A valine on a target helix, touched by both contacting helices of the starting binder, marks the site on this tetratricopeptide repeat protein from Enterobacteriaceae. The binder is a 79-residue minibinder. All structures and binding outcomes here are computed, not measured.

Target, possibly one domain of the protein: MRVFYGMLGVFVFLSCTLSVRASDDYYTNLKKDANSGNALAQYKLGAMYLVVSGDYKKAFYWTNKSAIQGNSDAQNNLGLLYYYEQGVDKNIKKAGYWWGKAADAGNASAQNDLAMLYKNGLLKDARCDKIMDLLNSSAQKDFELAYLNIGNLYSTGGVLIGICTRR

Starting binder: MTVDELLEMAKEKKDEAAQIAARIIQFIKRRLANGKNGERYKIALEYLSSFLEGYSDKKPEDRSEYLANLLFYILDEEA

This is the structural model for those sequences.
């Protein structure tokens, strides 16, 4: 979808939004807010280190601080950091713990990833109804990977409960 | 162009800036899937498409700053 420049161009030209936000001022203020304990700023700073800088140690540091304060996006990212060993030693149990927190808050990516940890036997006490509850909740938010994972359970010759356990 | 097609285009270019763009596209994809639904995500994807199509016209240092600003642009759309 193309952005039309007619009417939007009048305000965007006057505001210069993207070029003005490149400044050290934005980054300086974000660091100041994160250091002051702001969970959203900590999440954003952690995401910046993860996505742009590739500094996984700093990504873990800030993401962890934000996740502890209950930011569900940070909790999802923290699960990813533990699962992929980014800035921290790999730890599937901690990945499952933080994805569990994010999943309870309705994070669809975390719901799907947690379900896959259970399905693959990486967490204890897996039950097919739990796996399907997570995947259905994730699919309800239109998470496309969840639709694929539900379909794969069906196509592997299995009914939901019996297939997860072959029963 | 779909998000998945744009992601593939970014991955094929192989230099550092294109790889940052790919990570931003992946990040947007995950946030959209998590129920974030904002005009800024659509605008950022259009800017990323233009960035990848006009790739040779930008200096290397300008590329990294441009991409960082795109990430902050979408992060400021917090609900």
């Amino acid at each position: 979808m193309r952005v039309f420049y007619g009417m939007l161009g009048v305000f965007v030209f006057l505001s210069c939004t993207l070029s003005v936000r490149a400044s050290d001022d934005y980054y300086t203020n974000l660091k100041k807010d994160a250091n002051s304990g702001n969970a959203l700023a900590q999440y954003k700073l952690g995401a910046m280190y993860l996505v742009v800088s590739g500094d996984y140690k700093k990504a873990f540091y800030w993401t962890n601080k934000s996740a502890i304060q209950g930011n569900s996006d940070a909790q999802n990212n923290l699960g990813l950091l533990y699962y992929y060993e980014q800035g921290v030693d790999k730890n599937i149990k901690k990945a499952g713990y933080w994805w569990g927190k994010a999943a309870d808050a309705g994070n669809a990516s975390a719901q799907n990833d947690l379900a896959m940890l259970y399905k693959n036997g990486l967490l204890k006490d897996a039950r097919c109804d739990k796996i399907m509850d997570l995947l259905n909740s994730s699919a309800q938010k239109d998470f496309e990977l969840a639709y694929l994972n539900i379909g794969n359970l069906y196509s592997t010759g299995g009914v939901l409960i019996g297939i997860c356990t072959r029963r | 162009m779909t998000v998945d097609e744009l992601l593939e285009m970014a991955k094929e270019k192989k230099d550092e800036a294109a790889q940052i763009a790919a990570r931003i596209i992946q990040f947007i994809k995950r946030r959209l899937a998590n129920g974030k639904n904002g005009e800024r995500y659509k605008i950022a994807l259009e800017y990323l498409s233009s960035f990848l199509e006009g790739y040779s016209d930008k200096k290397p240092e300008d590329r990294s700053e441009y991409l960082a600003n795109l990430l902050f642009y979408i992060l400021d759309e917090e609900a």

That valine, Val51, forms a nonpolar patch with target Ala47, Met48 and Val52, covered by binder helices 2 and 4. Each mutant is made from the parent, the best design so far.

Is F27W predicted to weaken or strengthen the binder's grip? Weaken it. Phe27 on binder helix 2 rests against target Ala47 and Val51, whereas the mutant has no reliable placement. The larger ring may fit poorly among its present neighbours.

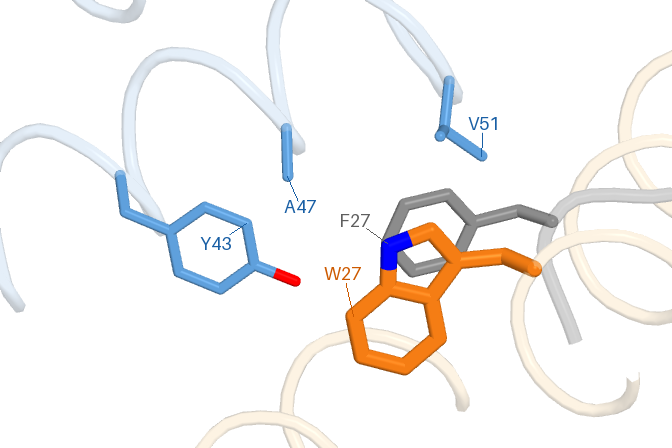
F27W beside target Tyr43, Ala47 and Val51, with the old side chain gray, the new one orange and target residues blue. The close-ups each come from a single predicted structure, whose polar contacts are dashed; the description keeps to bonds found in a majority of the models.

How does E46K+E65Q stack up against the parent on predicted binding? Behind it. Neither binder glutamate, on helices 3 and 4 respectively, steadily touches the target, and the mutant's position is uncertain, so contacts do not explain the loss.

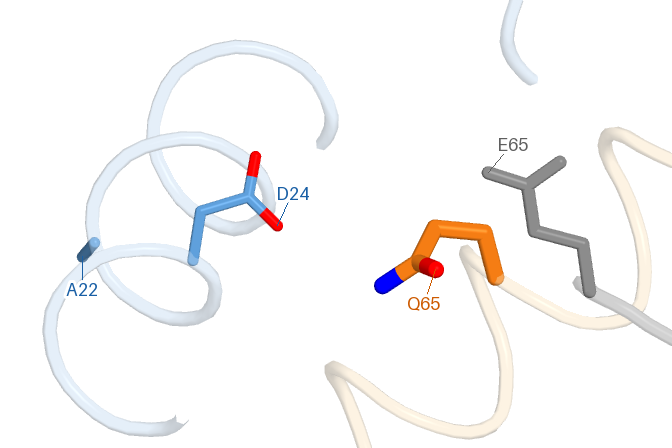
E65Q with target Ala22 and Asp24.

With R23Q+L70K, is the binder expected to become less sticky? Yes, less sticky. Binder Arg23 lies against target Val51 and hydrogen-bonds to its backbone, while binder Leu70 makes no lasting contact. No dependable complex emerges. The shorter glutamine might miss that bond, or lysine might unsettle helix 4.

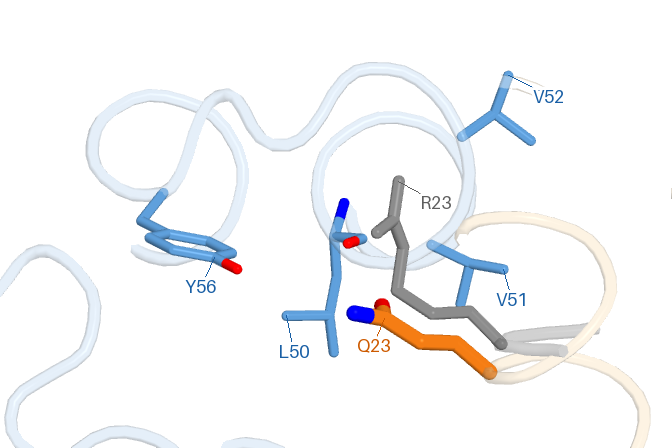
R23Q, overlaid on the parent's pose, with target Leu50, Val51, Val52 and Tyr56.

Does E46K alone loosen or tighten the modelled grip? It loosens it. Binder Glu46 has no steady target partner, yet reversing its charge leaves the docking uncertain. The contacts offer no reason.

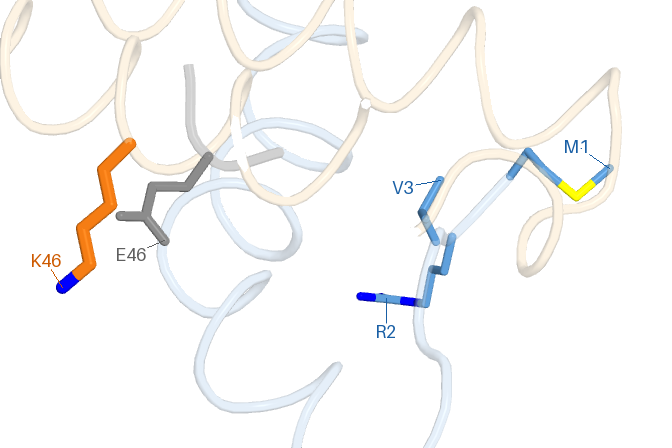
E46K with target Met1, Arg2 and Val3.

Where does F27W+L71F stand against the parent on computed binding? Far ahead, and it becomes the parent. The binder shifts, and its Trp27 reaches target Tyr43 as well as Ala47 and Val51. On helix 4, Phe71 keeps leucine's contacts with target Met48, Val51 and Val52 and adds Ala47. Binder Leu75 gains target Met48, although some contacts lapse, including binder Ile20 with Val52. Since F27W alone loses, L71F makes the difference here, perhaps because the two rings fill the patch well together.

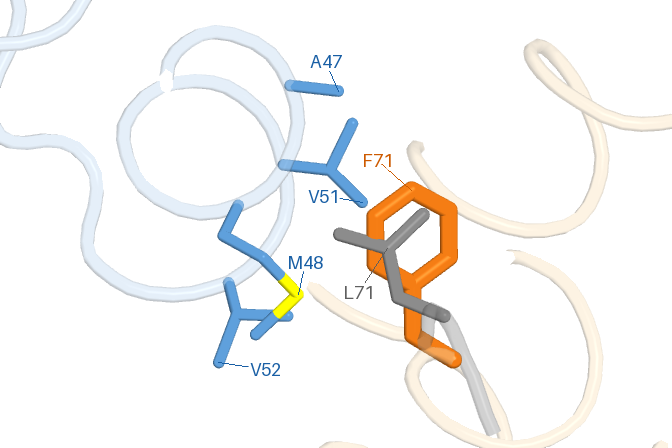
L71F with target Ala47, Met48, Val51 and Val52.

Does A33D+F72I make the binder less sticky in the prediction? No, stickier, and both edits carry forward. Binder residue 33 touches target Phe143 before and after. As the pose shifts, binder Ile72 keeps target Ser23 and Met48 and trades Tyr27 for Tyr26, while binder Glu65 gains a hydrogen bond to Ser23. The smaller, branched side chain may seat helix 4 better, but neither edit is isolated.

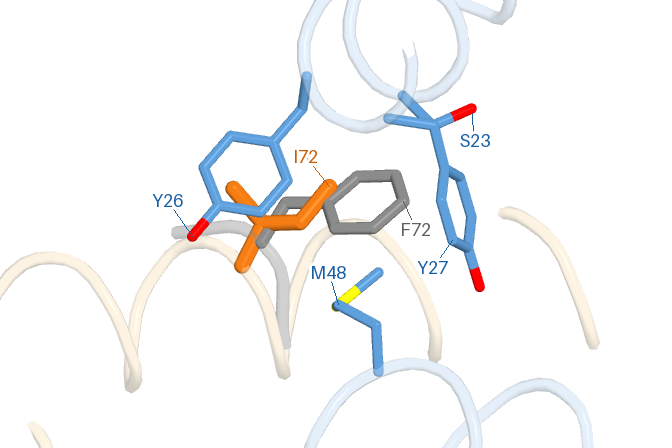
F72I with target Ser23, Tyr26, Tyr27 and Met48.

Does R23F+R30G weaken or strengthen the predicted hold? It weakens it greatly. Binder Arg23 hydrogen-bonds to the backbone of target Leu50 and Val51. Binder Arg30 touches target Leu80, bonds to Ser109 and forms a salt bridge with Asp113. The mutant finds no convincing fit, plausibly because neither replacement supplies those polar bonds and glycine can destabilize a helix.

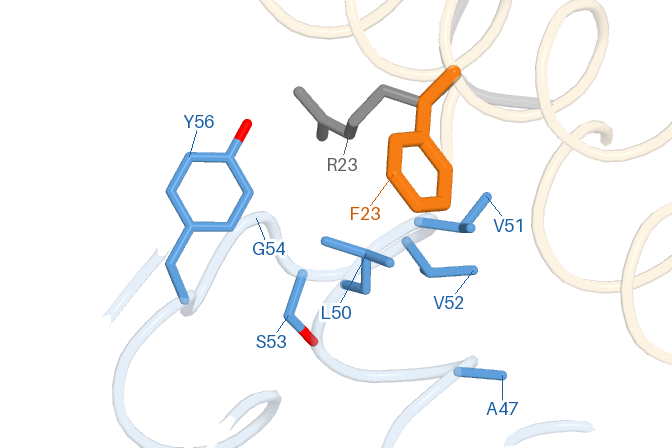
R23F, overlaid on the parent's pose, with target residues including Leu50, Val51 and Val52.

How does I43S+F71A compare with the parent on modelled binding? Far behind it. Binder Ser43 picks up target Val12, but binder Ala71 retains only Met48 of the nonpolar patch, and the bond from binder Glu65 to target Ser23 is lost. Replacing a ring with a methyl group probably leaves a hollow.

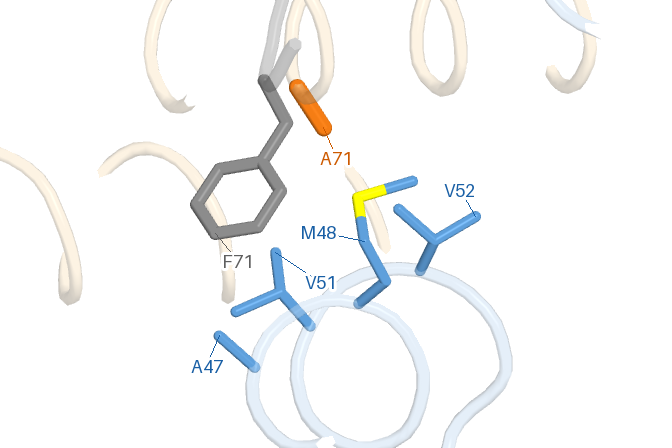
F71A with target Ala47, Met48, Val51 and Val52.

With N69Q, does predicted stickiness fall? No, it rises, and this mutant becomes the parent. Asn69 on binder helix 4 only grazes target Ala22 and Ser23, whereas Gln69 settles against Ala22. Its extra methylene presumably supplies the reach.

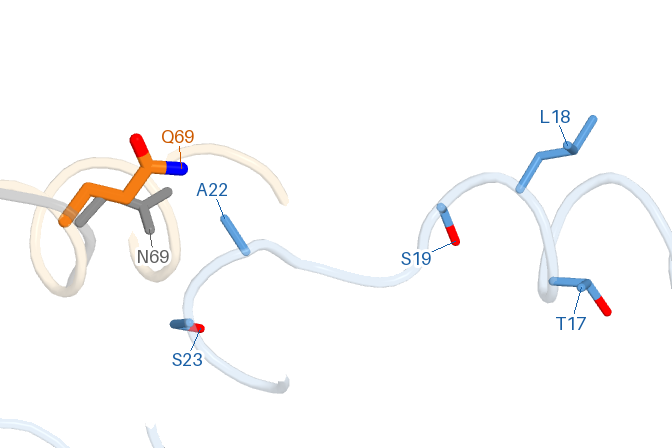
N69Q with target Thr17, Leu18, Ser19, Ala22 and Ser23.

Is F71L+L75F expected to loosen or tighten the grip? Loosen it sharply. In the parent, Phe71 spans the nonpolar patch and Leu75 adjoins target Ala47 and Met48. The mutant cannot be placed reliably. Swapping these residues preserves composition, which suggests that the ring's location matters.

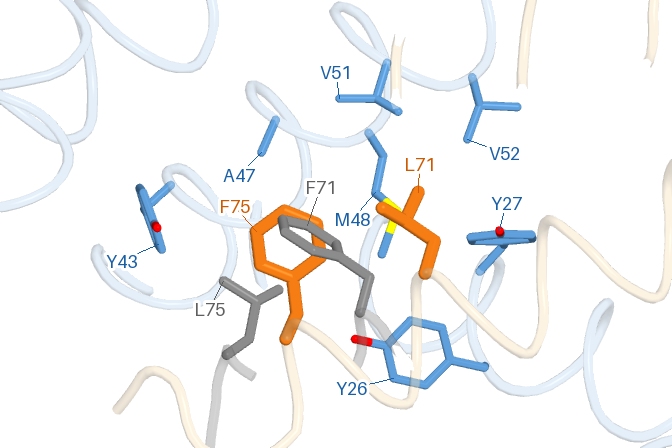
F71L+L75F with target residues including Tyr43, Ala47, Met48 and Val51.

How does F71D fare against the parent on predicted binding? Far behind it. Binder Phe71 covers target Ala47, Met48, Val51 and Val52, and with aspartate no trustworthy arrangement appears. Burying a charge against these nonpolar side chains is probably costly, as is losing the ring.

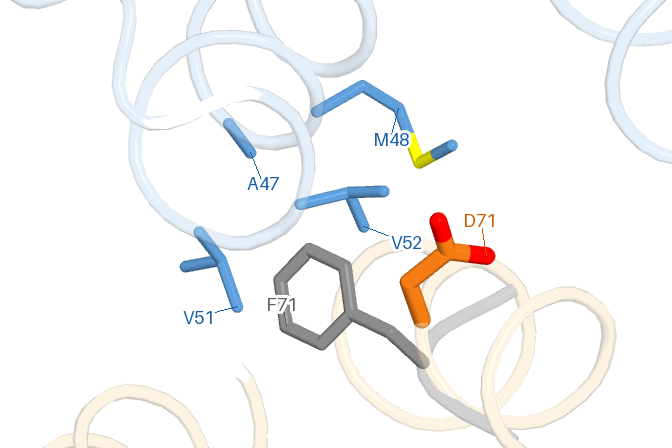
F71D, overlaid on the parent's pose, with target Ala47, Met48, Val51 and Val52.

With E65H+F71Y, is the modelled binder less sticky? Yes, much less. Binder Glu65 touches target Arg21 and hydrogen-bonds to Ala22 and Ser23, but histidine merely brushes Val20 and Ser23. Binder Tyr71 keeps phenylalanine's partners. The lost bonds, a hydroxyl in nonpolar surroundings, or both could be responsible.

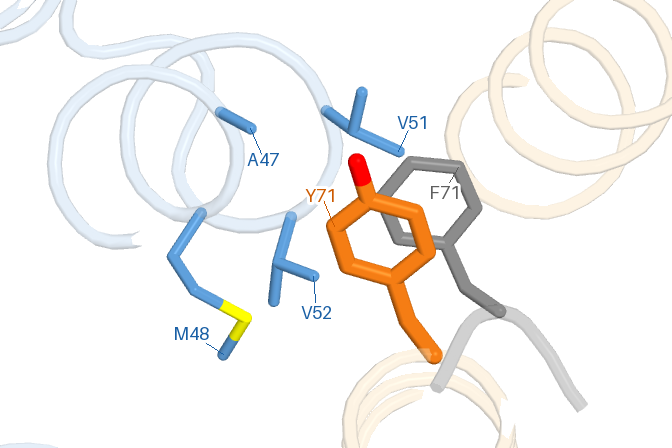
F71Y with target Ala47, Met48, Val51 and Val52.

Does F71M+A79I weaken or strengthen the computed grip? It weakens it. Binder Met71 holds target Met48, Val51 and Val52 but loses Ala47, while the binder's terminal residue 79 scarcely meets the target in either form. Flexible methionine may replace the ring only partly.

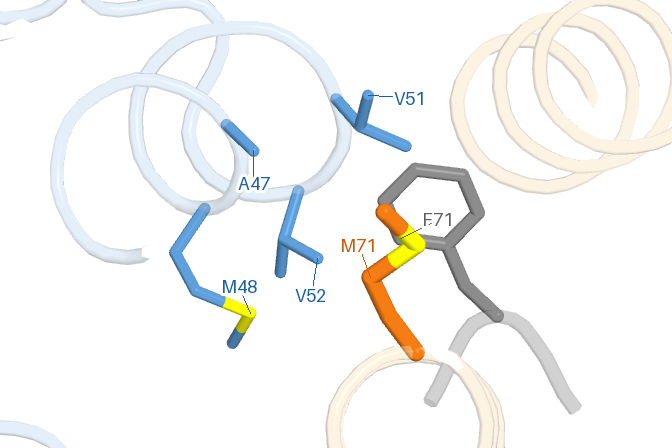
F71M with target Ala47, Met48, Val51 and Val52.

How does I72S measure up to the parent on expected binding? Far behind it. Binder Ser72 keeps target Tyr26 but loses Ser23 and Met48. The binder shifts, and its Arg23 and Glu65 lose hydrogen bonds to the target backbone. Small, polar serine seems unable to brace helix 4 as isoleucine does.

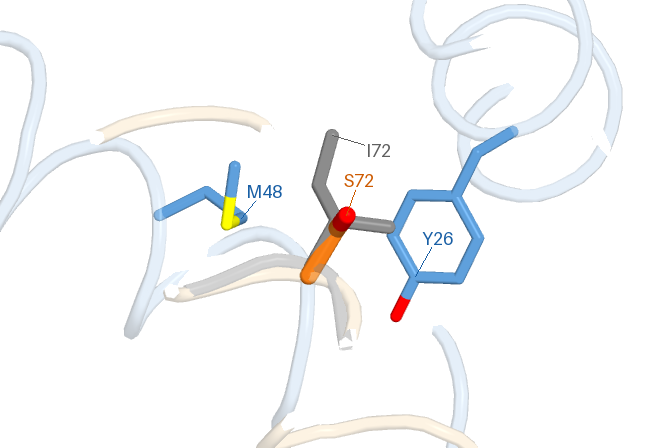
I72S with target Tyr26 and Met48, the parent overlaid on the new pose.

Is K36I+A68T predicted to make the binder less sticky? No, stickier, and both edits are kept. Binder loop residue 36 gives up a salt bridge with target Asp73 and only skims Ala108 and Ser109. On helix 4, Thr68 keeps target Val52 and adds Ser23. The pose shifts, and binder Asn34 gains contact with target Asn112 and a hydrogen bond to Asp113. These gains may outweigh the lost bridge, though neither edit can be credited alone.

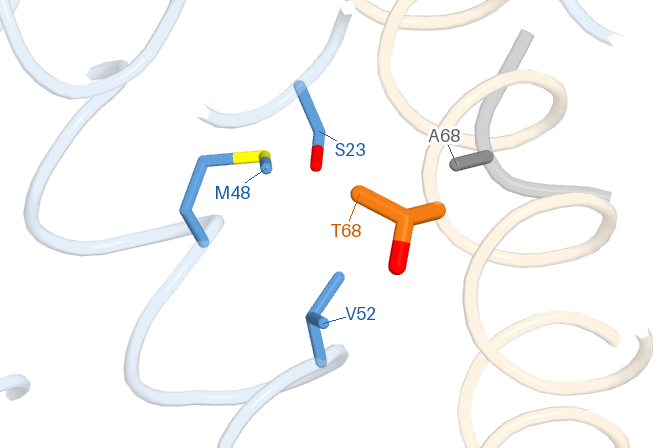
A68T with target Ser23, Met48 and Val52.

The best design overall carries F27W+A33D+K36I+A68T+N69Q+L71F+F72I. Its interface is confidently modelled, and its predicted binding is far better than the starting binder's.

Final binder: MTVDELLEMAKEKKDEAAQIAARIIQWIKRRLDNGINGERYKIALEYLSSFLEGYSDKKPEDRSEYLTQLFIYILDEEA

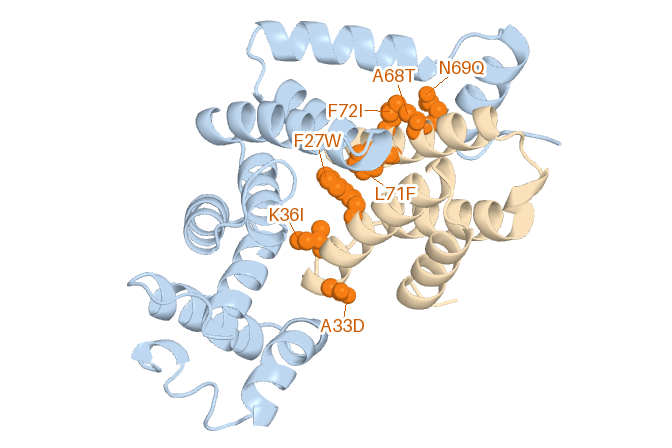
The final complex, with the target pale blue, the binder pale orange and side chains that differ from the start as orange spheres.

The predictions favor close nonpolar cover of target Ala47, Met48, Val51 and Val52. On the binder, that means phenylalanine at 71, tryptophan at 27 when paired with it, isoleucine at 72 and leucine at 75. Around this core, the favored design has polar side chains: Arg23 bonding to the target backbone, Glu65 to target Ser23, Asn34 to target Ser109 and Asp113, and Asp76 to target Tyr26 and Lys44. Binder Thr68 adds packing, and glutamine is preferred to asparagine at 69, although its contact does not persist in the final model.

The predictions disfavor aspartate at binder position 71, serine at 72 and lysine at 46, even though Glu46 makes no steady contact. Paired edits also warn, less directly, against other replacements for Phe71 and against removing Arg23, Arg30 or Glu65.